Designing a minibinder for a Trichinellida cytosolic fatty-acid binding protein domain-containing protein

Target sequence: MSAKFVGRYKLTSSENFEAFMKELVSIGVNFMLRKLAHAAIVTVEIIEEEDGYWTLKNDSPFRHLQVRFRLGEPVEETTPDGRRVMTTFTMDGDKLIQYQKATKSNEKDTIITRELRDDKLITTCRCEDVSCVRVLHRID

Starting binder sequence: NERRRYEKALRFLEEQAEKTEKTIEELEKEEDDAEAAFDLRQYKNYYRVLKELIEEVKRQLKEMQ

In silico complex, binder last:
């Protein structure tokens, strides 16, 4: 995993995020949560740790989450939308791929792909055939 | 039971709105700062959405009476 990812990023745009959020819900979730999540101020921080570990922090006004991981090793995490998933991070070329496997039968798997372009962390989230793109700009 | 879920949601939304309002007030003290102006627009939009959701939840609770 490239040290280029290390840093803090602030969400500046989202495309198709509400449709993606709607697809995540298999049992009629609360449009309120989708609206709130779409409007939230989001900061992501990626930290290189020791022994091949990394930490990814996802912070918003109402949720402060982090996951400590090593590439290829499954770890349990809570997603920003509240799902408990088994997540595995891998590298595919210069892309960091996060596979999130659902732990409940009424929830769906998701894939998050992160790619650096200059000072932008381009984040693509996919659930089945619905995807969104979230662009974050490096701060600091 | 559903009423309790909406009441819990209302409390959460109102707490978020209060916190966001205070953040907006702090940012407004830095009117000449371009970074504060950018953040202010984002927090004001978040606050607007919070207010809309609070009104919708209150309407739902009223219909349950």
């Amino acid at each position: 995993m490239s040290a280029k990812f290390v840093g803090r990023y602030k969400l500046t745009s989202s495309e198709n995020f509400e449709a993606f959020m709607k697809e995540l819900v298999s049992i009629g979730v609360n449009f309120m949560l989708r609206k709130l999540a779409h409007a939230a101020i989001v900061t992501v921080e990626i930290i290189e740790e020791e022994d091949g570990y990394w930490t990814l922090k996802n912070d918003s006004p109402f949720r402060h989450l982090q996951v400590r991981f090593r590439l290829g090793e499954p770890v349990e995490e809570t997603t920003p939308d509240g799902r408990r998933v088994m997540t595995t991070f891998t590298m595919d070329g210069d892309k960091l791929i996060q596979y999130q496997k659902a732990t409940k039968s009424n929830e769906k798997d998701t894939i998050i792909t992160r790619e650096l372009r200059d000072d932008k962390l381009i984040t693509t989230c996919r659930c089945e055939d619905v995807s969104c793109v979230r662009v974050l700009h490096r701060i600091d | 039971n559903e009423r309790r879920r909406y009441e819990k949601a209302l409390r959460f939304l109102e707490e978020q709105a209060e916190k966001t309002e205070k953040t907006i007030e702090e940012l407004e003290k830095e009117e000449d700062d371009a970074e504060a102006a950018f953040d202010l627009r984002q927090y004001k939009n978040y606050y607007r959405v919070l207010k809309e959701l609070i009104e919708e939840v209150k309407r739902q609770l009223k219909e349950m009476q």

All structures and binding effects here are model predictions, and experiments might show something different.

1. In the starting binder, our first reference, V57 in helix 2 only grazes the target's M32. What does V57A do? Prediction: The design outperforms the start in silico and becomes the reference. A57 rests against M32, and the binder's Y6 and E56 now reach it too. A smaller side chain may let this methionine settle closer to both helices.

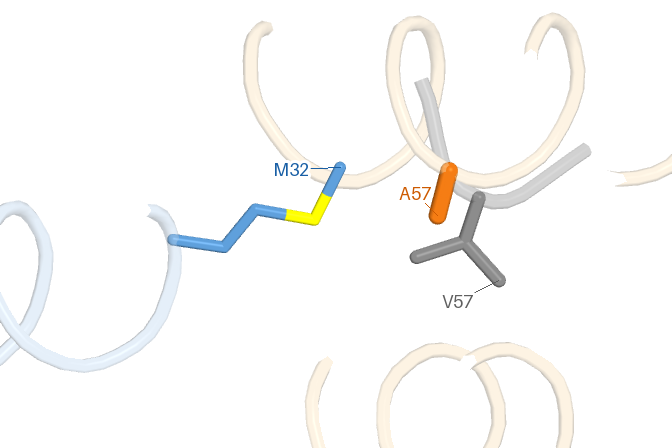
V57A beside the target's M32, with the old side chain in gray, the new one in orange and target residues in blue. Only one of the repeated predictions is pictured each time, with dashes for its possible hydrogen bonds; the text counts only contacts that most of the models share.

2. The binder's A9 in helix 1 has no steady target contact, and N45 in helix 2 just brushes the target's A39. How do A9M and N45R fare together? Prediction: The modelled interaction gets much stronger, and this becomes the reference. M9 meets the target's L33, R45 lies against A39 and hydrogen-bonds to its backbone, and the binder's Y46 gains the target's F62. Longer side chains plausibly bridge gaps, though either change could be responsible.

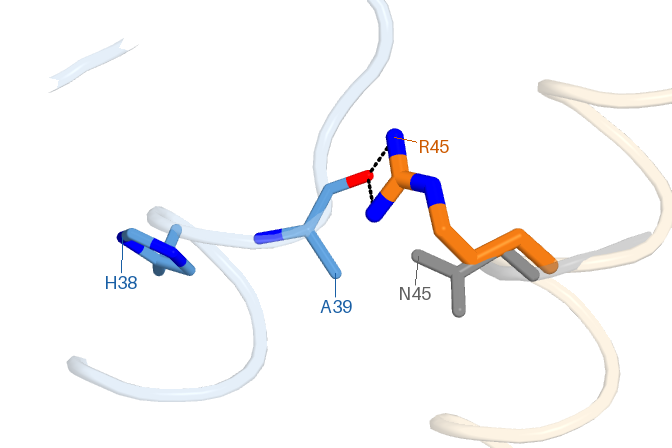
N45R with the target's H38 and A39.

3. With the binder's M9 on the target's L33 and R45 bonded to the target's A39, what follows from M9A plus R45D? Prediction: Predicted affinity falls sharply, so the reference stays. Neither replacement holds a target contact, and the binder's K19 loses its hydrogen bond to the backbone of the target's P61. Both are probably too short, and aspartate cannot donate a hydrogen bond as arginine does.

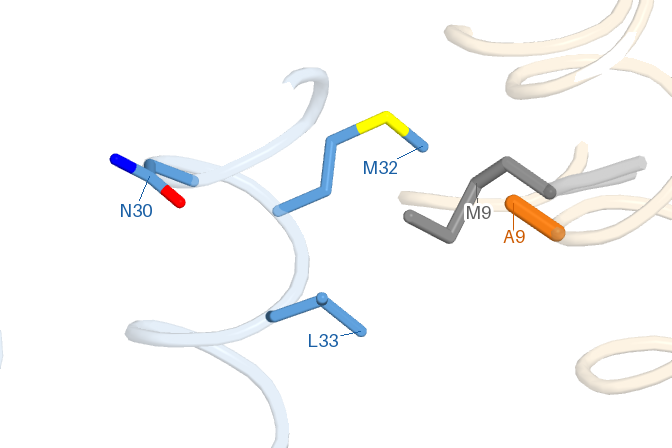
M9A with the target's N30, M32 and L33.

4. What if R45Q alone replaces the arginine that bonds to the target's A39? Prediction: The design underperforms in silico and is set aside. Q45 makes no lasting target contact. Glutamine can donate hydrogen bonds, so arginine's advantage probably lies in its reach or charge.

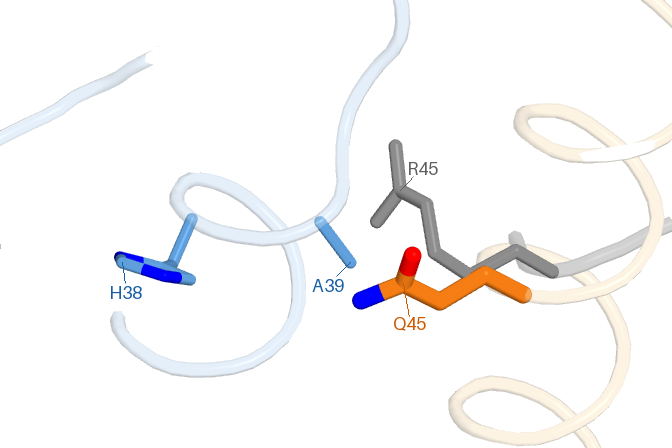
R45Q with the target's H38 and A39.

5. The binder's Y43 in helix 2 leans on I41 in a target loop. How does Y43W compare? Prediction: Predicted affinity is about the same, and the reference is unchanged. W43 covers the target's I41 and P61, and the binder's Q42 bonds to the backbone of the target's L11. However, the binder's K19 loses its bond to P61 and R45 leaves A39, so gains and losses may cancel.

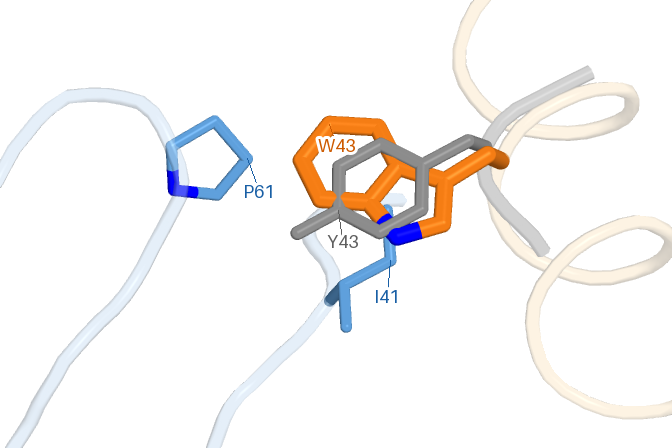
Y43W with the target's I41 and P61.

6. Y43 touches the target's I41, while L53 in helix 2 sits against the target's M32 and L36. What happens with Y43F and L53N? Prediction: The pair is predicted to destabilize the complex greatly and is dropped. The binder has no reliable placement, so new contacts cannot be read. Polar asparagine on a hydrophobic patch is a likely cause, but the changes are not separated.

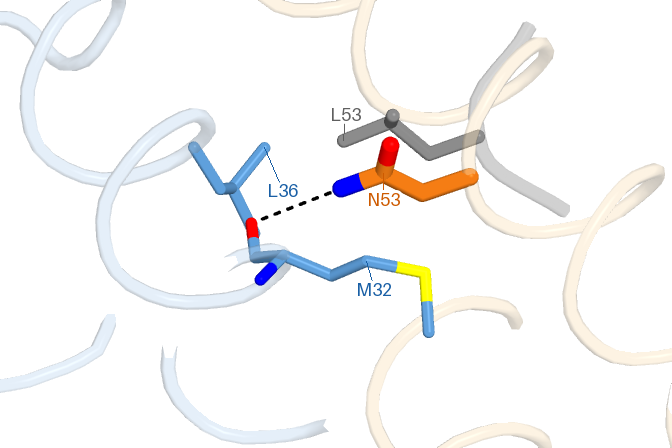
L53N with the target's M32 and L36.

7. Y43E puts a carboxylate in place of the ring on the target's I41. What is the effect? Prediction: The modelled interaction gets much weaker, and Y43 stays. E43 still touches I41, but the binder shifts, its K19 losing the target's P61 and its Y46 losing F62. A charged side chain seems a poor substitute for a broad ring on this nonpolar loop.

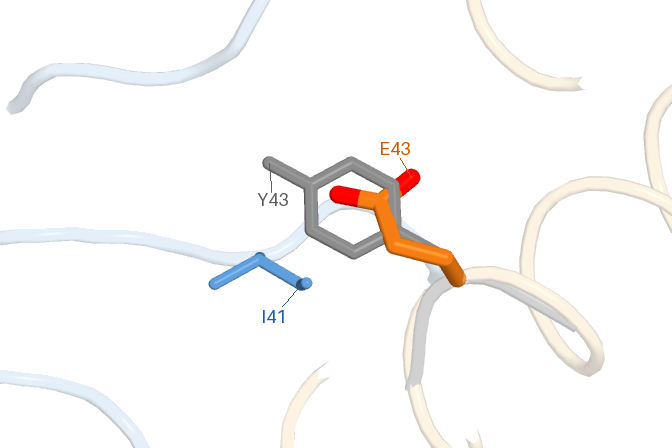
Y43E with the target's I41, the old binder laid onto the new pose.

8. K19 in helix 1 bonds to the backbone of the target's P61, and A57 contacts the target's M32. How do K19L and A57T fare? Prediction: The design underperforms badly in silico and is not kept. L19 has no steady contact and T57 hardly reaches M32, although the binder's Q16 now meets P61. Leucine's side chain cannot hydrogen-bond, and threonine is branched like the original valine, so either could contribute.

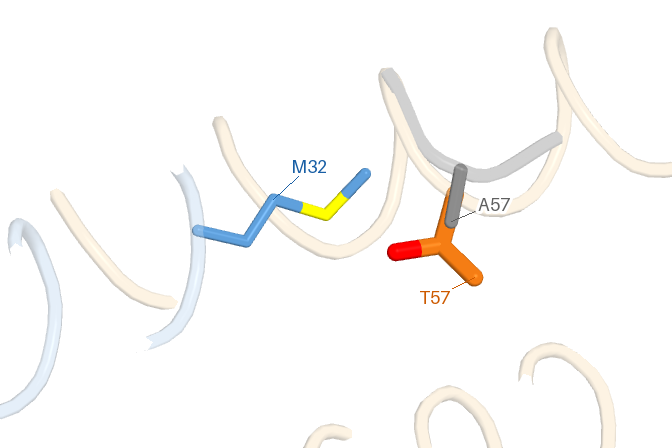
A57T with the target's M32.

9. Starting again from K19 on the target's P61 and Y43 on its I41, what do K19F and Y43H do? Prediction: Predicted affinity falls steeply, leaving the reference in place. F19 finds no stable partner, while H43 stays on I41. The binder's R45 and Y46 lose the target's A39 and F62, respectively. A smaller, more polar ring at 43 may support its neighbors less well, though K19F could also be responsible.

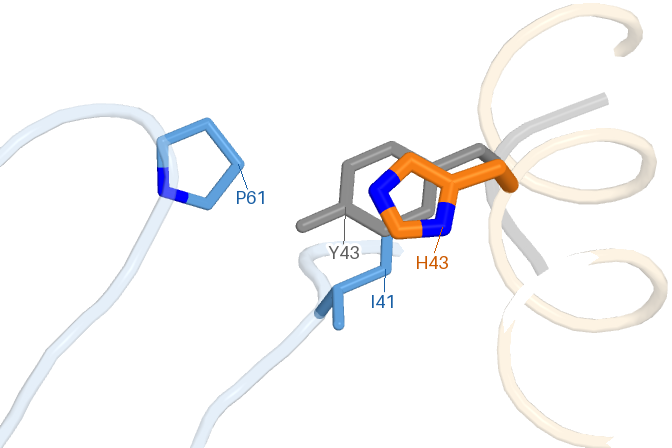
Y43H with the target's I41 and P61.

10. M9 touches the target's L33, and Y46 in helix 2 nestles among the target's L36, A39, A40, I41, P61 and F62. What comes of M9Q with Y46W? Prediction: These changes are predicted to destabilize the complex severely and are discarded. The binding arrangement becomes uncertain. Tryptophan may overfill the tyrosine's site, or glutamine may be too polar for L33.

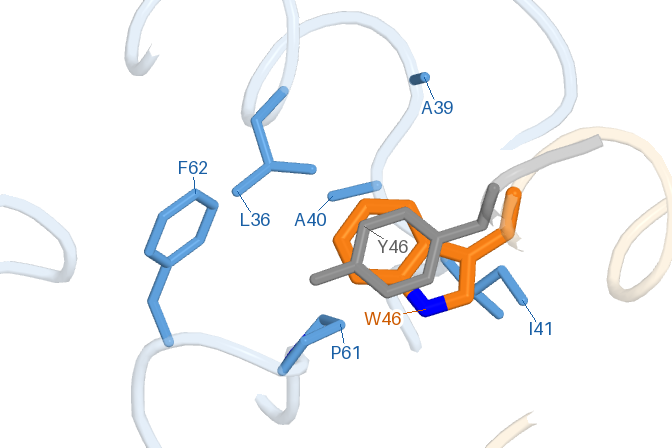
Y46W with the target's L36, A39, A40, I41, P61 and F62.

11. R5 in helix 1 has no steady target contact, and Y43 rests on the target's I41. How does R5A combined with Y43E compare with the reference? Prediction: The modelled interaction gets weaker, so neither change is kept. A5 holds no contact and E43 remains on I41. The binder's K19 and Y46 again lose P61 and F62, while its L13, Q16 and Q42 gain the target's L36, P61 and L11, respectively. The drop is milder than with Y43E alone, but how R5A would soften it is unclear.

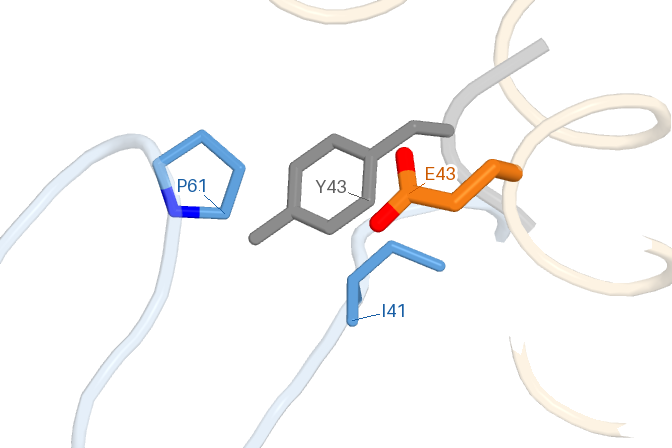
Y43E with the target's I41 and P61.

12. Y6 in helix 1 contacts the target's M32, and L50 in helix 2 contacts the target's L36. What do Y6L and L50A bring? Prediction: Predicted affinity rises, making this the new reference. L6 keeps M32, and although A50 scarcely reaches L36, the binder's V49 now lies against it. Less bulk may let the helices fit more snugly, though neither change is tested alone. The binder's K19 loses its bond to P61, suggesting that bond is dispensable.

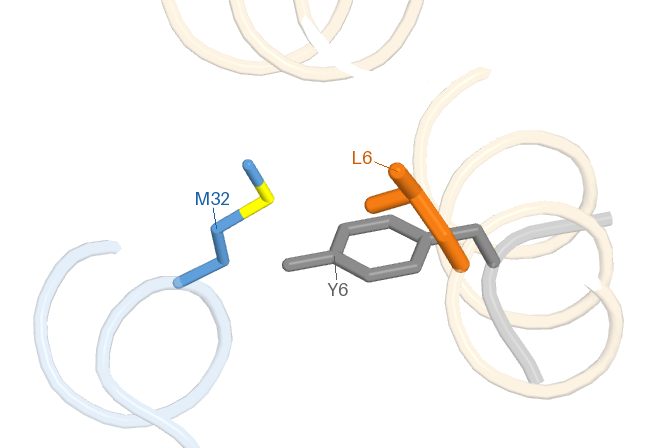
Y6L with the target's M32.

13. L13 in helix 1 only skims the target's M32 and L36. What does L13V do? Prediction: It underperforms the reference by a wide margin in silico, and L13 stays. V13 does sit against L36, so the contacts do not explain the loss. Valine favors helices less than leucine and might disturb the binder's own packing.

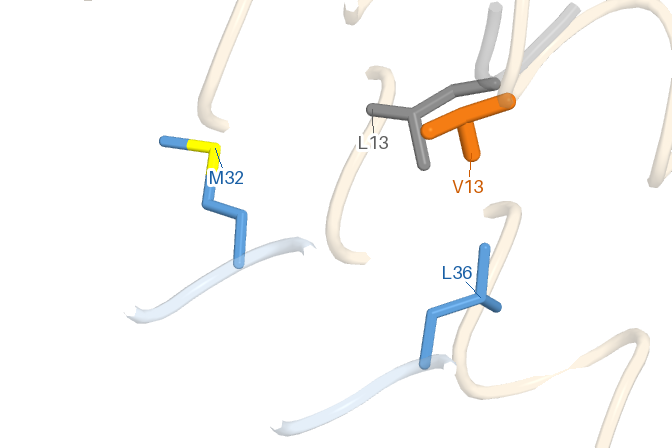
L13V with the target's M32 and L36.

14. In this reference, Q16 in helix 1 hydrogen-bonds to the backbone of the target's P61. How does Q16F fare? Prediction: The modelled interaction gets far weaker, and the change is rejected. No dependable binding position emerges. Phenylalanine cannot make that bond, and its ring may crowd the loop.

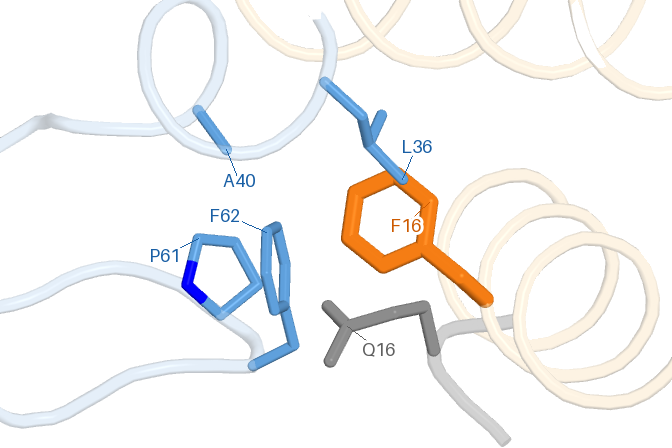
Q16F with the target's L36, A40, P61 and F62.

15. M9 now contacts the target's M32 and L33, while Q60 in helix 2 grazes the target's F31 and M32. What happens with M9L and Q60R? Prediction: The design performs about equally in silico, so the reference stands. L9 keeps methionine's partners, and R60 lies along F31 and M32. Leucine appears to be an adequate hydrophobic substitute, and the added contact brings no evident net benefit.

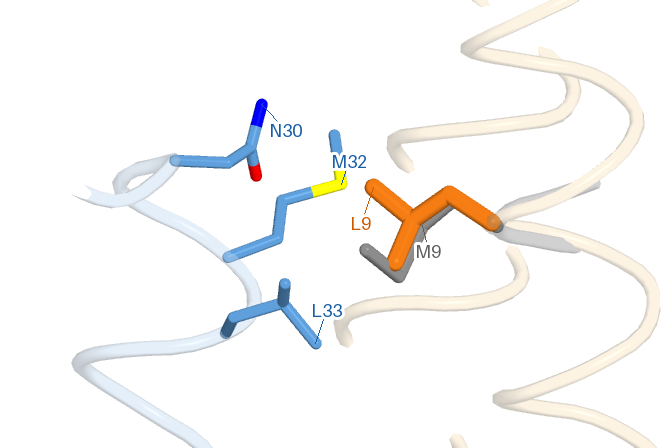
M9L with the target's N30, M32 and L33.

16. L13 lightly touches the target's M32 and L36, and E35 in helix 2 forms salt bridges with R8 and K10 on a target strand. What follows from L13V plus E35F? Prediction: Predicted affinity falls greatly, and both are dropped. V13 again meets L36, while F35 has no steady partner. Losing the charge pairing plausibly hurts, but L13V alone already causes a large predicted loss.

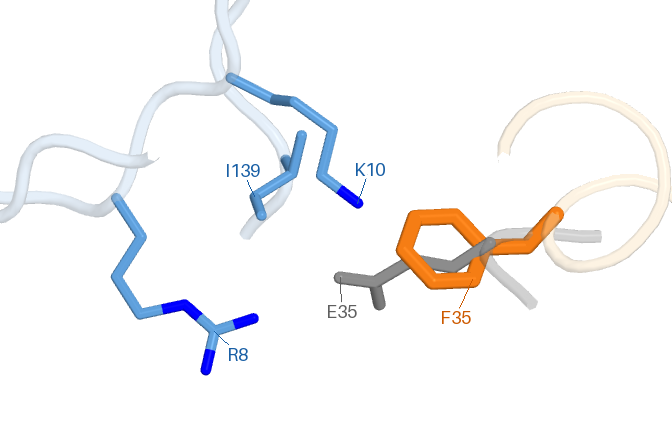
E35F with the target's R8, K10 and I139.

17. Q42 in helix 2 just brushes the target's I41, and Y43 rests on it. How do Q42R and Y43W compare? Prediction: The modelled interaction holds roughly level, and the reference is retained. R42 contacts the target's T12 and bonds to its backbone, W43 spans I41 and P61, and the binder's Q16 settles against P61. The extra contacts may be too peripheral to matter much.

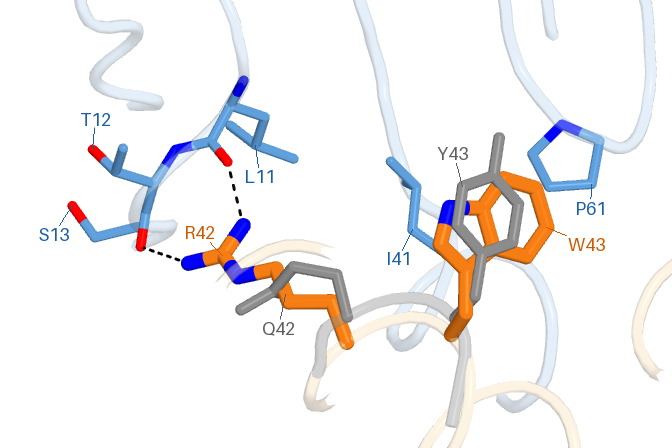
Q42R and Y43W with the target's L11, T12, S13, I41 and P61.

18. F12 in helix 1 lies against the target's L33, L36 and F62. What does F12Y do? Prediction: Predicted affinity is essentially unchanged, and F12 stays. Y12 keeps only F62, suggesting that an aromatic ring against this residue is enough and the hydroxyl is tolerated.

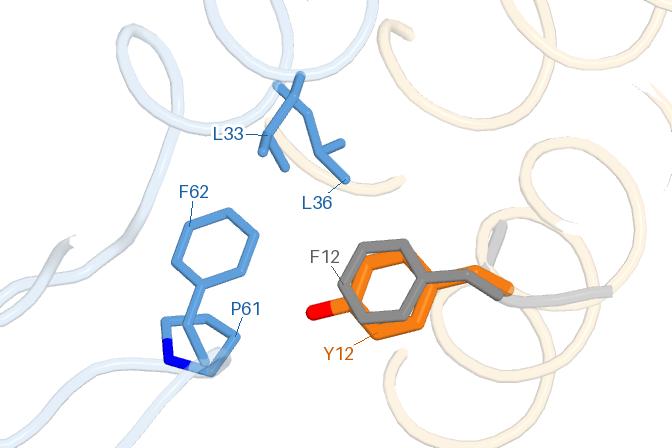
F12Y with the target's L33, L36, P61 and F62.

19. L53 sits among the target's M32, K35 and L36. What is the effect of L53F? Prediction: The change is predicted to destabilize the complex strongly and is not kept. F53 trades L36 for the target's F31, and the binder's L6 and A57 both lose M32, although its F38 gains the target's T12. The larger ring probably disrupts the close fit around M32.

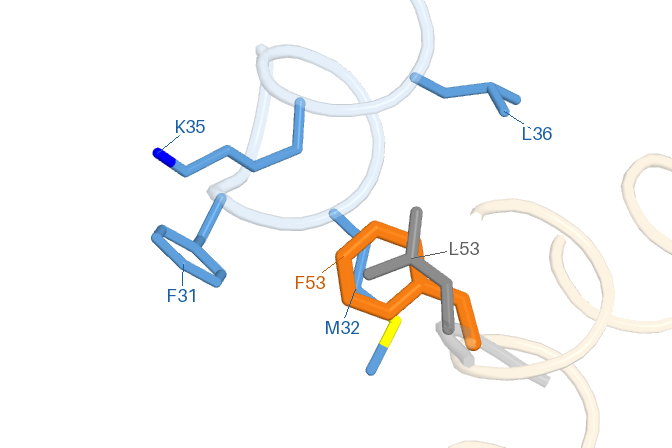
L53F with the target's F31, M32, K35 and L36.

Design 12 is the best overall, carrying Y6L, A9M, N45R, L50A and V57A. It far outperforms the start in silico, with a confidently modelled interface.

Final binder sequence: NERRRLEKMLRFLEEQAEKTEKTIEELEKEEDDAEAAFDLRQYKRYYRVAKELIEEAKRQLKEMQ

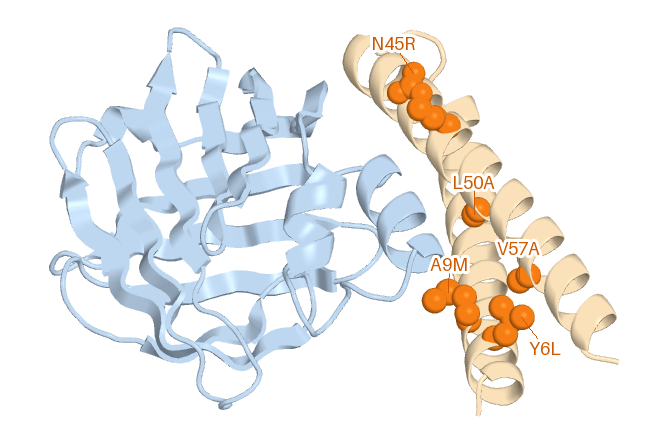
The final complex, with the target in pale blue, the binder in pale orange and side chains that differ from the start as orange spheres.

The predictions favor closely fitted nonpolar side chains around the target's helical M32, L33 and L36. On the binder, that means leucine at 6 and 53, methionine or leucine at 9, phenylalanine or tyrosine at 12, valine at 49, and alanine at 50 and 57. Against the target's loops, they favor Y46 at the center, tyrosine or tryptophan at 43, and Q16 bonding to the backbone of P61.

At the edge, the binder's acidic E35 pairs with the target's R8 and K10, and D39 with K10, though neither is tested alone. Arginine is preferred to glutamine at 45, even though its bond to the target's A39 is not a steady feature of the final model.

The predictions most clearly disfavor valine at 13, phenylalanine at 16 or 53, and glutamate at 43. Polar replacements at 9 and 53 and tryptophan at 46 also look risky, but appear only in paired changes. Extra contacts do not by themselves raise predicted affinity, and preserving the fit around the target's M32 and L36 seems to matter more.